# What does ribosomal protein bS6 ask of a minibinder?

A tyrosine sits on a loop beside a β-sheet, offering a ring to lean on and a hydroxyl for hydrogen bonding. It belongs to our target, small ribosomal subunit protein bS6 from the Microgenomates group. Every structure and every verdict on binding here comes from computation, with no experiment behind it.

Target sequence: MINTFPFVMIITMRSYELTLILNAGLDKSSQEKVLTKIKKIIDDSGGKMGKVEEWGKRQLSYPIKKQKEGVYLLLTLELEGKEAKKIEEKLKLEESVLRHLLIRKE

Starting binder, 81 residues: DEEDFKRVQKKYGLPGWDFDEKLEKAKKMSKSKLKLYLINMKILLPDIEEVYKKKPSESIKRFIDRLKDFIRKLEELLKSI

In silico complex, binder last:
């Protein structure tokens, strides 16, 4: 007998925390455009972008792309686990994102 | 090579890092400040690992190992508060 339960699909959504360090030279409008693009990336992956905490401009621990400062944003996300690496790869392509850190929450 | 490690230390602002001292200071931080500190350490680690990958050095390797241990201790500290 073929197992014919095609609708039995376990989709495990996990909570994530995403830290973004943005180019400190961006004006507010440009920062919002980056955040909107990141929201689209998350939405297209079937995920959900939650709370956005703006931690503001802070000194970097070391220069990144010749910059000594960055704008820190902390986002909560809901994602399928398999989508996390795909999203990280897309974030690496964003010129305005100096660094990201994606951590799975419990 | 010590001269290579000194150059890395200067580039990344590492001279005078004493992980035991830093851990004691971290114990006095608020939860939110500790979280930011931990994030910064987790972002630093892969950058130093890339330096090691391009030019292996025993001194850089030891720093990486100590930084990994420090991150683990900060994670434990953050969970305890």
């Amino acid at each position: 007998m073929i197992n014919t339960f095609p609708f039995v699909m376990i989709i495990t959504m996990r909570s994530y925390e995403l830290t973004l360090i943005l180019n400190a030279g961006l004006d507010k409008s440009s920062q919002e455009k980056v955040l909107t693009k990141i929201k689209k990336i998350i939405d297209d992956s079937g995920g959900k972008m939650g709370k956005v905490e703006e931690w503001g401009k802070r000194q970097l621990s070391y220069p990144i792309k010749k910059q000594k400062e960055g704008v820190y944003l902390l986002l909560t996300l809901e994602l399928e686990g398999k989508e996390a690496k795909k999203i990280e790869e897309k974030l690496k392509l964003e010129e305005s994102v100096l660094r990201h850190l994606l951590i799975r929450k419990e | 090579d010590e001269e290579d490690f000194k150059r890395v230390q200067k580039k990344y602002g590492l001279p005078g890092w004493d992980f035991d001292e830093k851990l004691e200071k971290a114990k006095k931080m608020s939860k939110s400040k500790l979280k930011l500190y931990l994030i910064n350490m987790k972002i630093l680690l892969p950058d130093i690992e890339e330096v090691y990958k391009k030019k292996p050095s025993e001194s850089i390797k030891r720093f990486i190992d100590r930084l990994k241990d420090f991150i683990r201790k900060l994670e434990e500290l953050l969970k305890s508060i």

The binder meets the target mainly through its third helix. Its Lys35, Leu36, Ile39, Asn40, Lys42 and Ile43 face the sheet, while its Leu44 and Asp47, joined by Tyr12 from the first helix, meet that loop tyrosine, target Tyr62. Each mutant is made from the best design so far, which we call the parent sequence.

## 1. Aspartate 47 to tryptophan

Would changing binder aspartate 47 to tryptophan likely compromise the hold on the target? Yes, the predicted hold is far weaker, so the parent sequence stays. Asp47 rests against target Tyr62, hydrogen-bonds to it and forms a salt bridge with target Arg99. The mutant cannot be placed reliably, but a bulky, neutral ring presumably cannot replace those polar links.

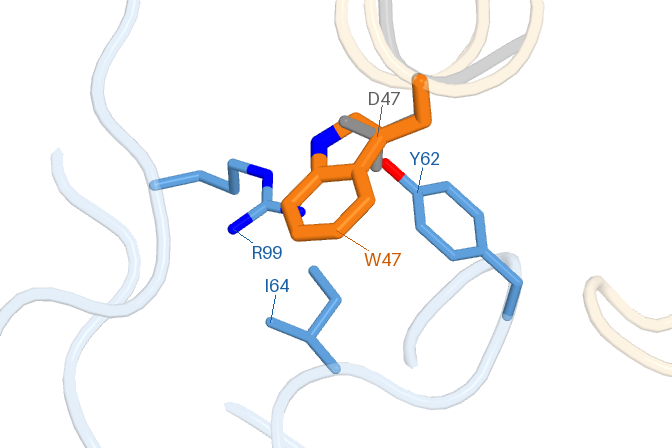
Aspartate 47 to tryptophan, overlaid on the parent's pose, with the old side chain gray, the new one orange, and target Tyr62, Ile64 and Arg99 blue. Each close-up shows one of several predicted models, with close polar atoms joined by dashes; some don't hold up in repeat predictions, and the text doesn't count them.

## 2. Lysine 11 to tyrosine

True or false: with lysine 11 to tyrosine, the binder no longer binds as well as the parent sequence? False; predicted binding is about the same, and the substitution is not kept. In the first helix, Lys11 only grazes target Tyr62 and Pro63, and tyrosine grazes just Pro63. The position seems too peripheral to matter much.

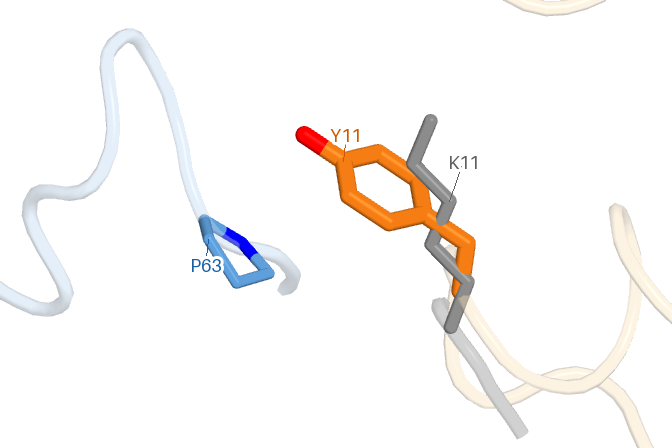
Lysine 11 to tyrosine, beside target Pro63.

## 3. Leucine 36 to valine

Does the leucine 36 to valine mutant bind less well than the parent sequence? No, it is predicted to bind about as well, and leucine stays. Both side chains lie against target Trp55, Arg58 and Tyr72.

Elsewhere, binder Asn40 gains a hydrogen bond to the backbone of target Gln59 and contact with Ser61, and binder Ile43 settles against target Tyr62. Binder Lys35, however, loses its salt bridge with target Glu17. These changes may roughly cancel.

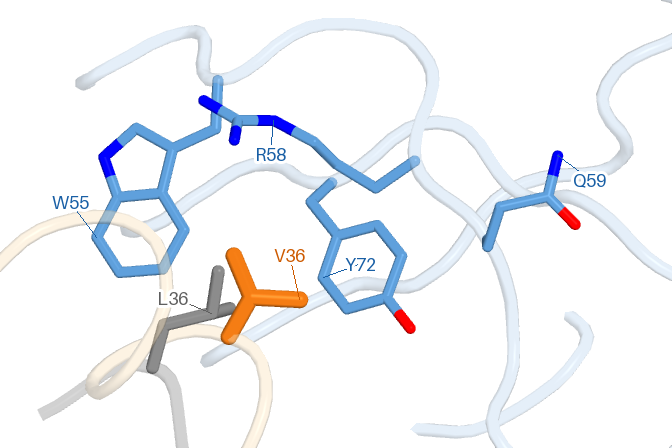
Leucine 36 to valine, with target Trp55, Arg58, Gln59 and Tyr72.

## 4. Lysine 42 to isoleucine

Would lysine 42 to isoleucine loosen the binder's grip? Yes, the expected loss is large, and lysine stays. Lys42 leans on target Leu101, so a hydrophobic replacement sounds reasonable, yet no dependable complex emerges. Perhaps a long, flexible chain fits where a short, branched one cannot, or perhaps the positive charge matters.

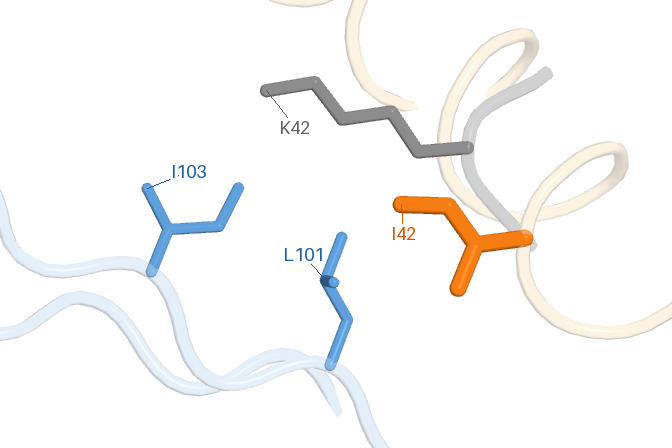
Lysine 42 to isoleucine, near target Leu101 and Ile103.

## 5. Lysine 35 to methionine, isoleucine 39 to valine

True or false: with lysine 35 to methionine and isoleucine 39 to valine, the binder falls behind the parent sequence? True, it is predicted to bind less well, and the pair is dropped. Met35 still touches target Trp55 but loses the salt bridge with Glu17. Val39 keeps target Thr19 but no longer reaches Trp55 or Leu101. Binder Ile43 also loses its backbone hydrogen bond to target Tyr62. Either substitution could be responsible.

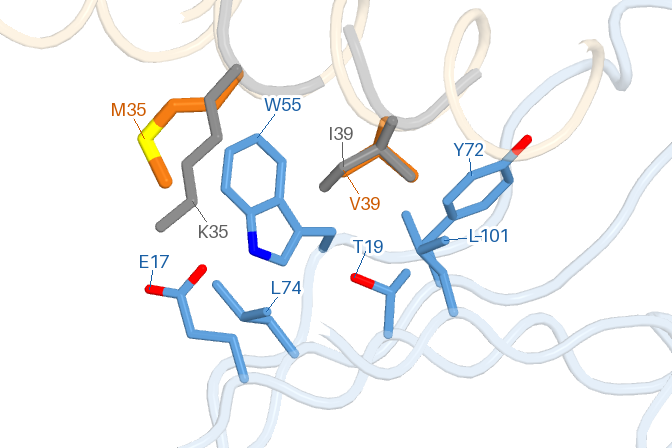
Lysine 35 to methionine and isoleucine 39 to valine, with target residues including Glu17, Thr19, Trp55 and Leu101.

## 6. Aspartate 47 to glutamate

Does the aspartate 47 to glutamate mutant bind less well than the parent sequence? Yes, far less well by prediction, so aspartate remains. The charge is unchanged, yet the binder's placement becomes uncertain. One extra methylene may carry the carboxylate past the spot where it can engage both target Tyr62 and Arg99.

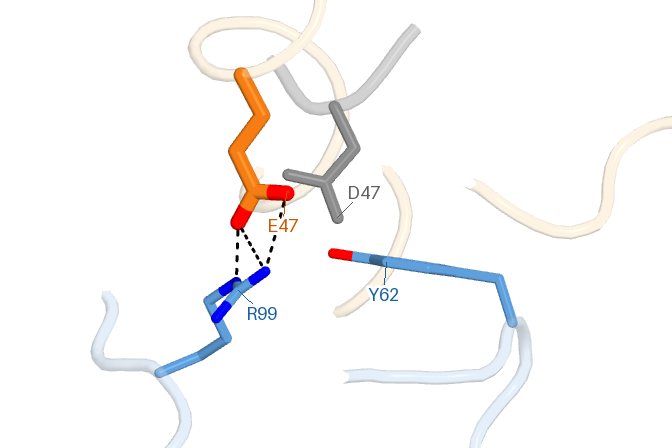
Aspartate 47 to glutamate, with target Tyr62 and Arg99.

## 7. Isoleucine 43 to glutamate, aspartate 47 to lysine

Would isoleucine 43 to glutamate with aspartate 47 to lysine compromise the binder's hold? Yes, severely in the prediction, and neither is kept. Ile43 normally nestles among target Ile21, Arg99 and Leu101. Without a trustworthy mutant structure, we can only infer two problems: glutamate brings charge into a largely oily patch, and lysine confronts target Arg99 with a like charge.

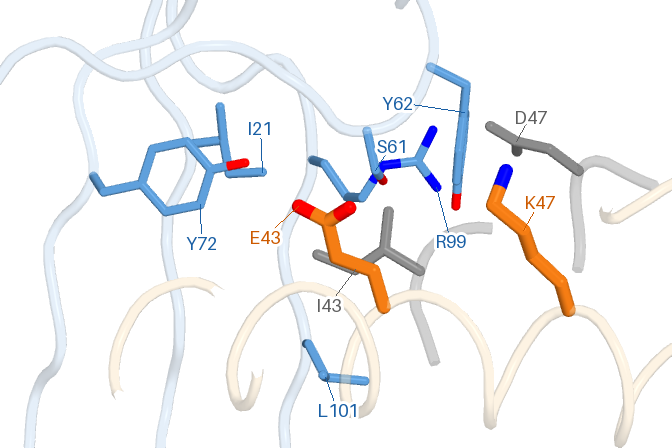
Isoleucine 43 to glutamate and aspartate 47 to lysine, with target residues including Ile21, Tyr62, Arg99 and Leu101.

## 8. Lysine 42 to serine, aspartate 47 to glutamate

True or false: with lysine 42 to serine and aspartate 47 to glutamate, the binder no longer matches the parent sequence? True; computed binding is far poorer, with no convincing arrangement, and both are discarded. Serine may be too short to reach target Leu101 as lysine does. But the glutamate alone already causes a large loss, so we cannot judge serine separately.

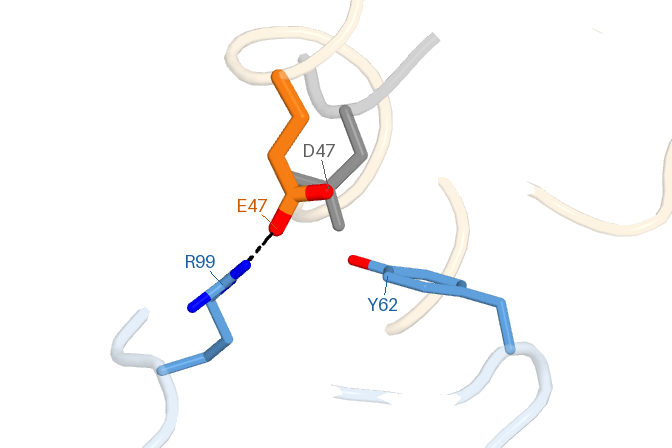
Aspartate 47 to glutamate in the double mutant, with target Tyr62 and Arg99.

## 9. Isoleucine 43 to arginine

Does the isoleucine 43 to arginine mutant bind less well than the parent sequence? Yes, the predicted drop is large, and isoleucine stays. The new contacts are uncertain, but a long, positive side chain probably fits poorly against target Ile21 and Leu101, especially beside the positive Arg99.

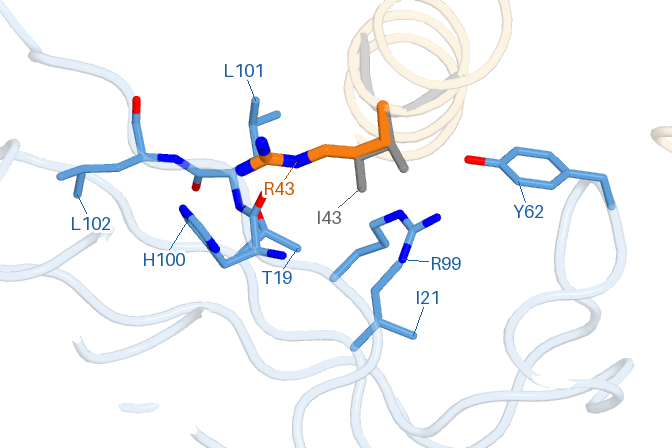
Isoleucine 43 to arginine, overlaid on the parent's pose, with target residues including Ile21, Arg99 and Leu101.

## 10. Aspartate 47 to glycine

Would aspartate 47 to glycine weaken the binder's hold? Yes, it is expected to weaken greatly, and the parent sequence stands. No clear binding position emerges. Glycine has no side chain to offer target Tyr62 or Arg99 and may also loosen the helix, which suggests that crowding is not the only hazard here.

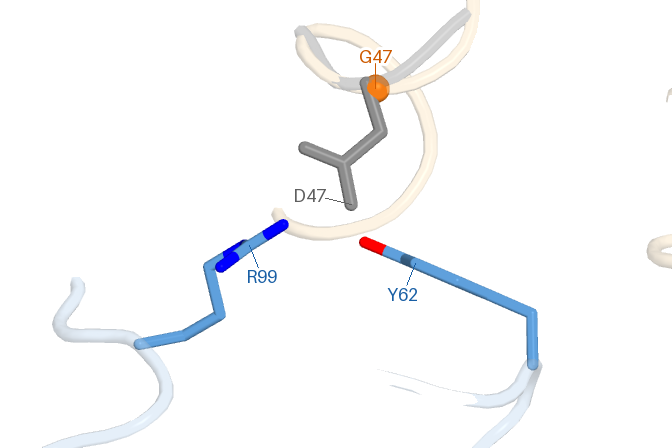
Aspartate 47 to glycine, overlaid on the parent's pose, with target Tyr62 and Arg99.

## 11. Glutamate 58 to arginine

True or false: with glutamate 58 to arginine, the binder no longer binds as well as the parent sequence? False; it is predicted to bind better, and it becomes the new parent sequence. This position lies in the binder's fourth helix, where neither side chain makes lasting contact with the target. The contacts do not explain the gain.

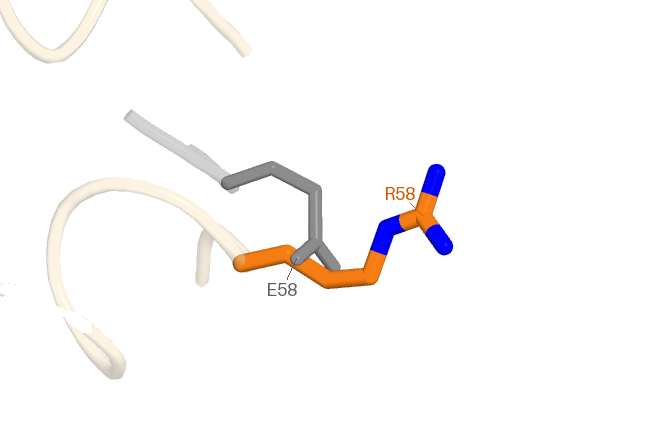
Glutamate 58 to arginine, with no target residue near enough to draw.

## 12. Isoleucine 39 to histidine, leucine 44 to tyrosine

Does the mutant with isoleucine 39 to histidine and leucine 44 to tyrosine bind less well than the new parent sequence? Yes, far less well by computation, and both are set aside. In the parent, Ile39 sits against target Thr19 and Leu101, and Leu44 against target Tyr62. The mutant finds no reliable fit. Larger, more polar rings may disturb this packing, though we cannot divide the blame.

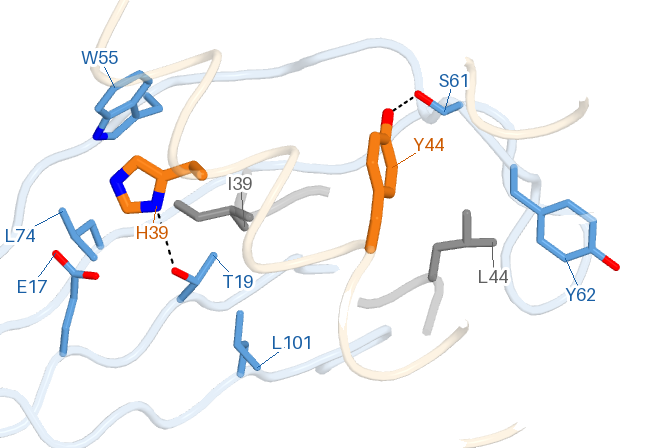
Isoleucine 39 to histidine and leucine 44 to tyrosine, with target residues including Thr19, Trp55, Tyr62 and Leu101.

## 13. Isoleucine 43 to leucine

Would isoleucine 43 to leucine compromise the binder's hold? Yes, the modelled hold is much weaker and the placement doubtful, so isoleucine remains. The two are hydrophobic isomers that branch at different carbons. The patch formed by target Ile21, Arg99 and Leu101 therefore appears sensitive to shape.

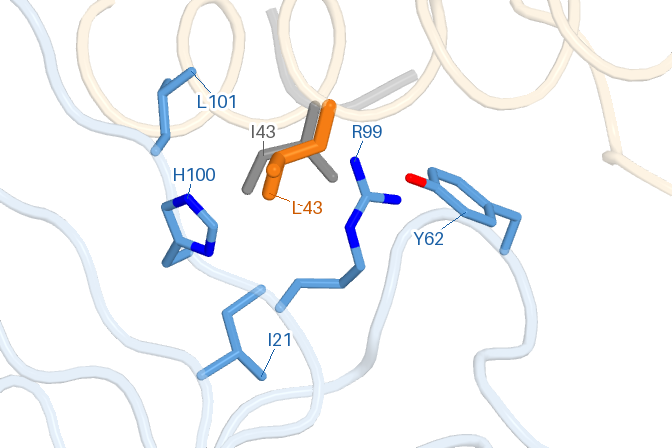
Isoleucine 43 to leucine, with target Ile21, Tyr62, Arg99, His100 and Leu101.

## 14. Glycine 13 to arginine, leucine 36 to aspartate

True or false: with glycine 13 to arginine and leucine 36 to aspartate, the binder falls short of the parent sequence? True, predicted binding is far worse, and neither is kept. In a binder loop, Gly13 brushes target Ser61, whereas arginine finds no consistent partner. Asp36 trades leucine's packing against target Trp55, Arg58 and Tyr72 for a salt bridge with that same Arg58.

The binder also shifts. Its Ile39 moves from target Thr19 to Arg58 and Tyr72, and its Lys42 hydrogen-bonds to Thr19. Its Lys35 loses the salt bridge with target Glu17, and its Asn40 the hydrogen bond to target Tyr72. The new links apparently cannot repay these losses, although neither substitution is tested alone.

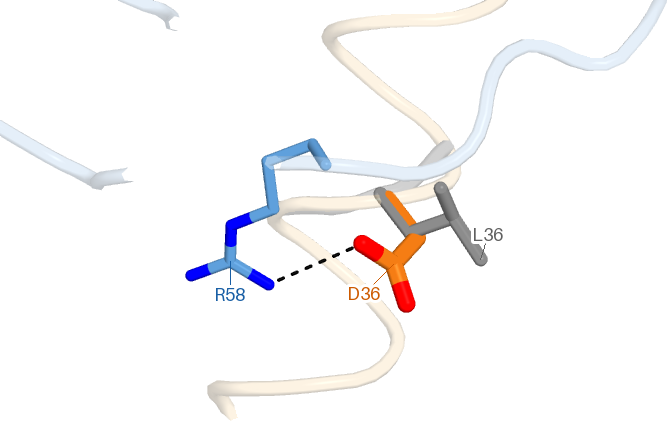
Leucine 36 to aspartate beside target Arg58, with the old binder overlaid on the new pose.

## 15. Aspartate 47 to tyrosine

Does the aspartate 47 to tyrosine mutant bind less well than the parent sequence? Yes, predicted binding falls sharply, and aspartate stays. We might imagine the ring stacking on target Tyr62, but no credible complex supports that. Losing the charge that pairs with target Arg99 is a plausible cause.

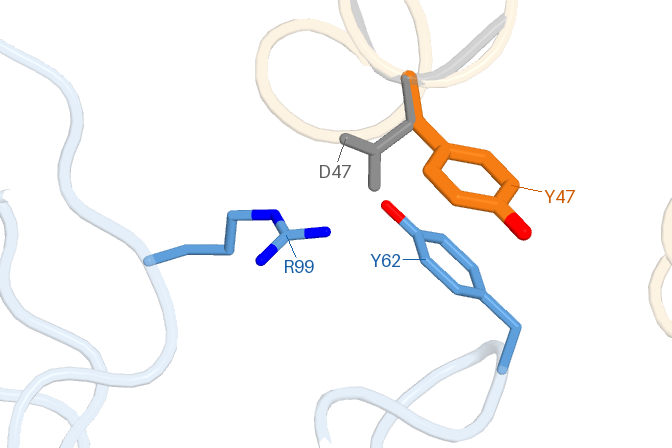
Aspartate 47 to tyrosine, overlaid on the parent's pose, with target Tyr62 and Arg99.

## 16. Lysine 42 to arginine, proline 46 to isoleucine

Would lysine 42 to arginine with proline 46 to isoleucine compromise the binder's hold? Unlikely; the hold is predicted to tighten, and both join the parent sequence. Arg42 lies against target Leu101 and Ile103, as lysine does in the parent, and remains long and positive. Pro46 has no persistent target contact, while Ile46 lightly touches Leu101. Replacing proline may also steady the third helix, but neither substitution can claim the credit alone.

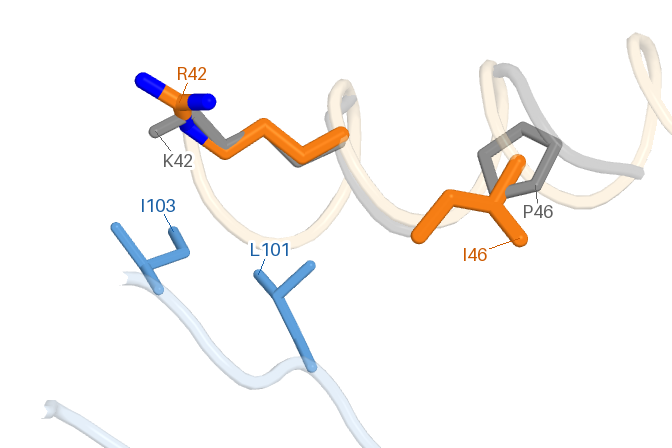
Lysine 42 to arginine and proline 46 to isoleucine, with target Leu101 and Ile103.

## 17. Isoleucine 43 to leucine in the new parent sequence

True or false: with isoleucine 43 to leucine, this updated binder no longer binds as well as its parent sequence? True, it is predicted to bind far less well, and isoleucine is retained. This time the contacts can be read: leucine keeps target Arg99 and Leu101 but loses Ile21. That supports the inference that isoleucine's branching fits this patch.

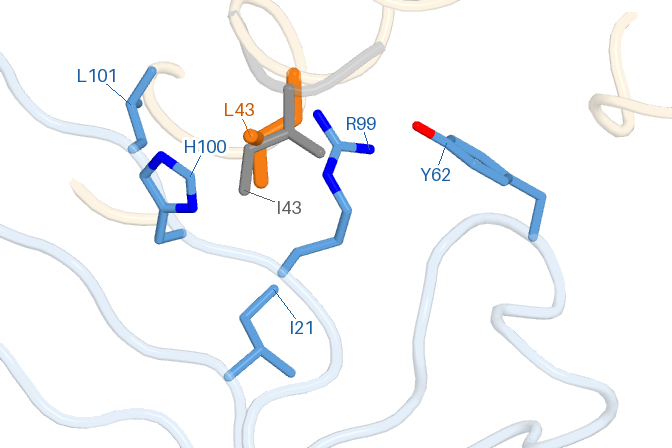
Isoleucine 43 to leucine in the updated binder, with target Ile21, Tyr62, Arg99, His100 and Leu101.

## What does this target want?

The best design carries glutamate 58 to arginine, lysine 42 to arginine and proline 46 to isoleucine. It is predicted to bind far better than the starting design, and its interface is modelled with confidence.

Final binder: DEEDFKRVQKKYGLPGWDFDEKLEKAKKMSKSKLKLYLINMRILLIDIEEVYKKKPSRSIKRFIDRLKDFIRKLEELLKSI

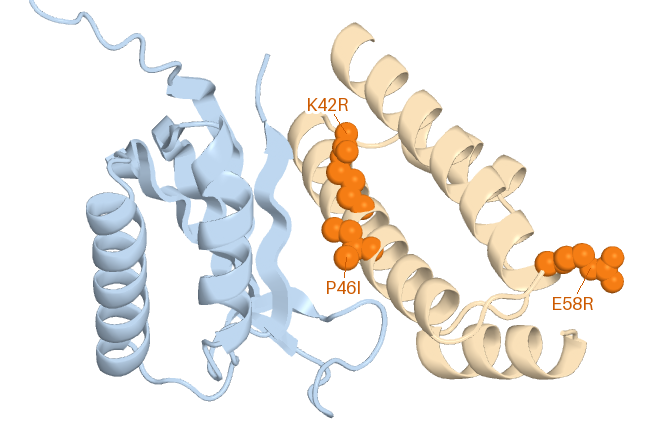
The whole final complex, with the target pale blue, the binder pale orange and side chains that differ from the start as orange spheres.

The predictions favor a helix with two precisely fitting residues: aspartate at binder position 47, engaging target Tyr62 and Arg99, and isoleucine at 43, against target Ile21, Arg99 and Leu101. Every replacement tried at either fares much worse, even the close relatives glutamate and leucine.

Around them, the favored binder has a long, positive side chain at 42 over target Leu101 and Ile103, and leucine or valine at 36 against target Trp55, Arg58 and Tyr72. It keeps hydrophobic Ile39 and Leu44, and Lys35 paired with target Glu17, though the evidence for these comes from double mutants. Its Asn40 and Tyr12, never varied, meet target Tyr72 and Tyr62 respectively.

The predictions argue against isoleucine at binder position 42 and against putting charges where the binder's hydrophobic residues meet the sheet. They favor preserving the central contacts and seeking gains at the rim of the interface and beyond it.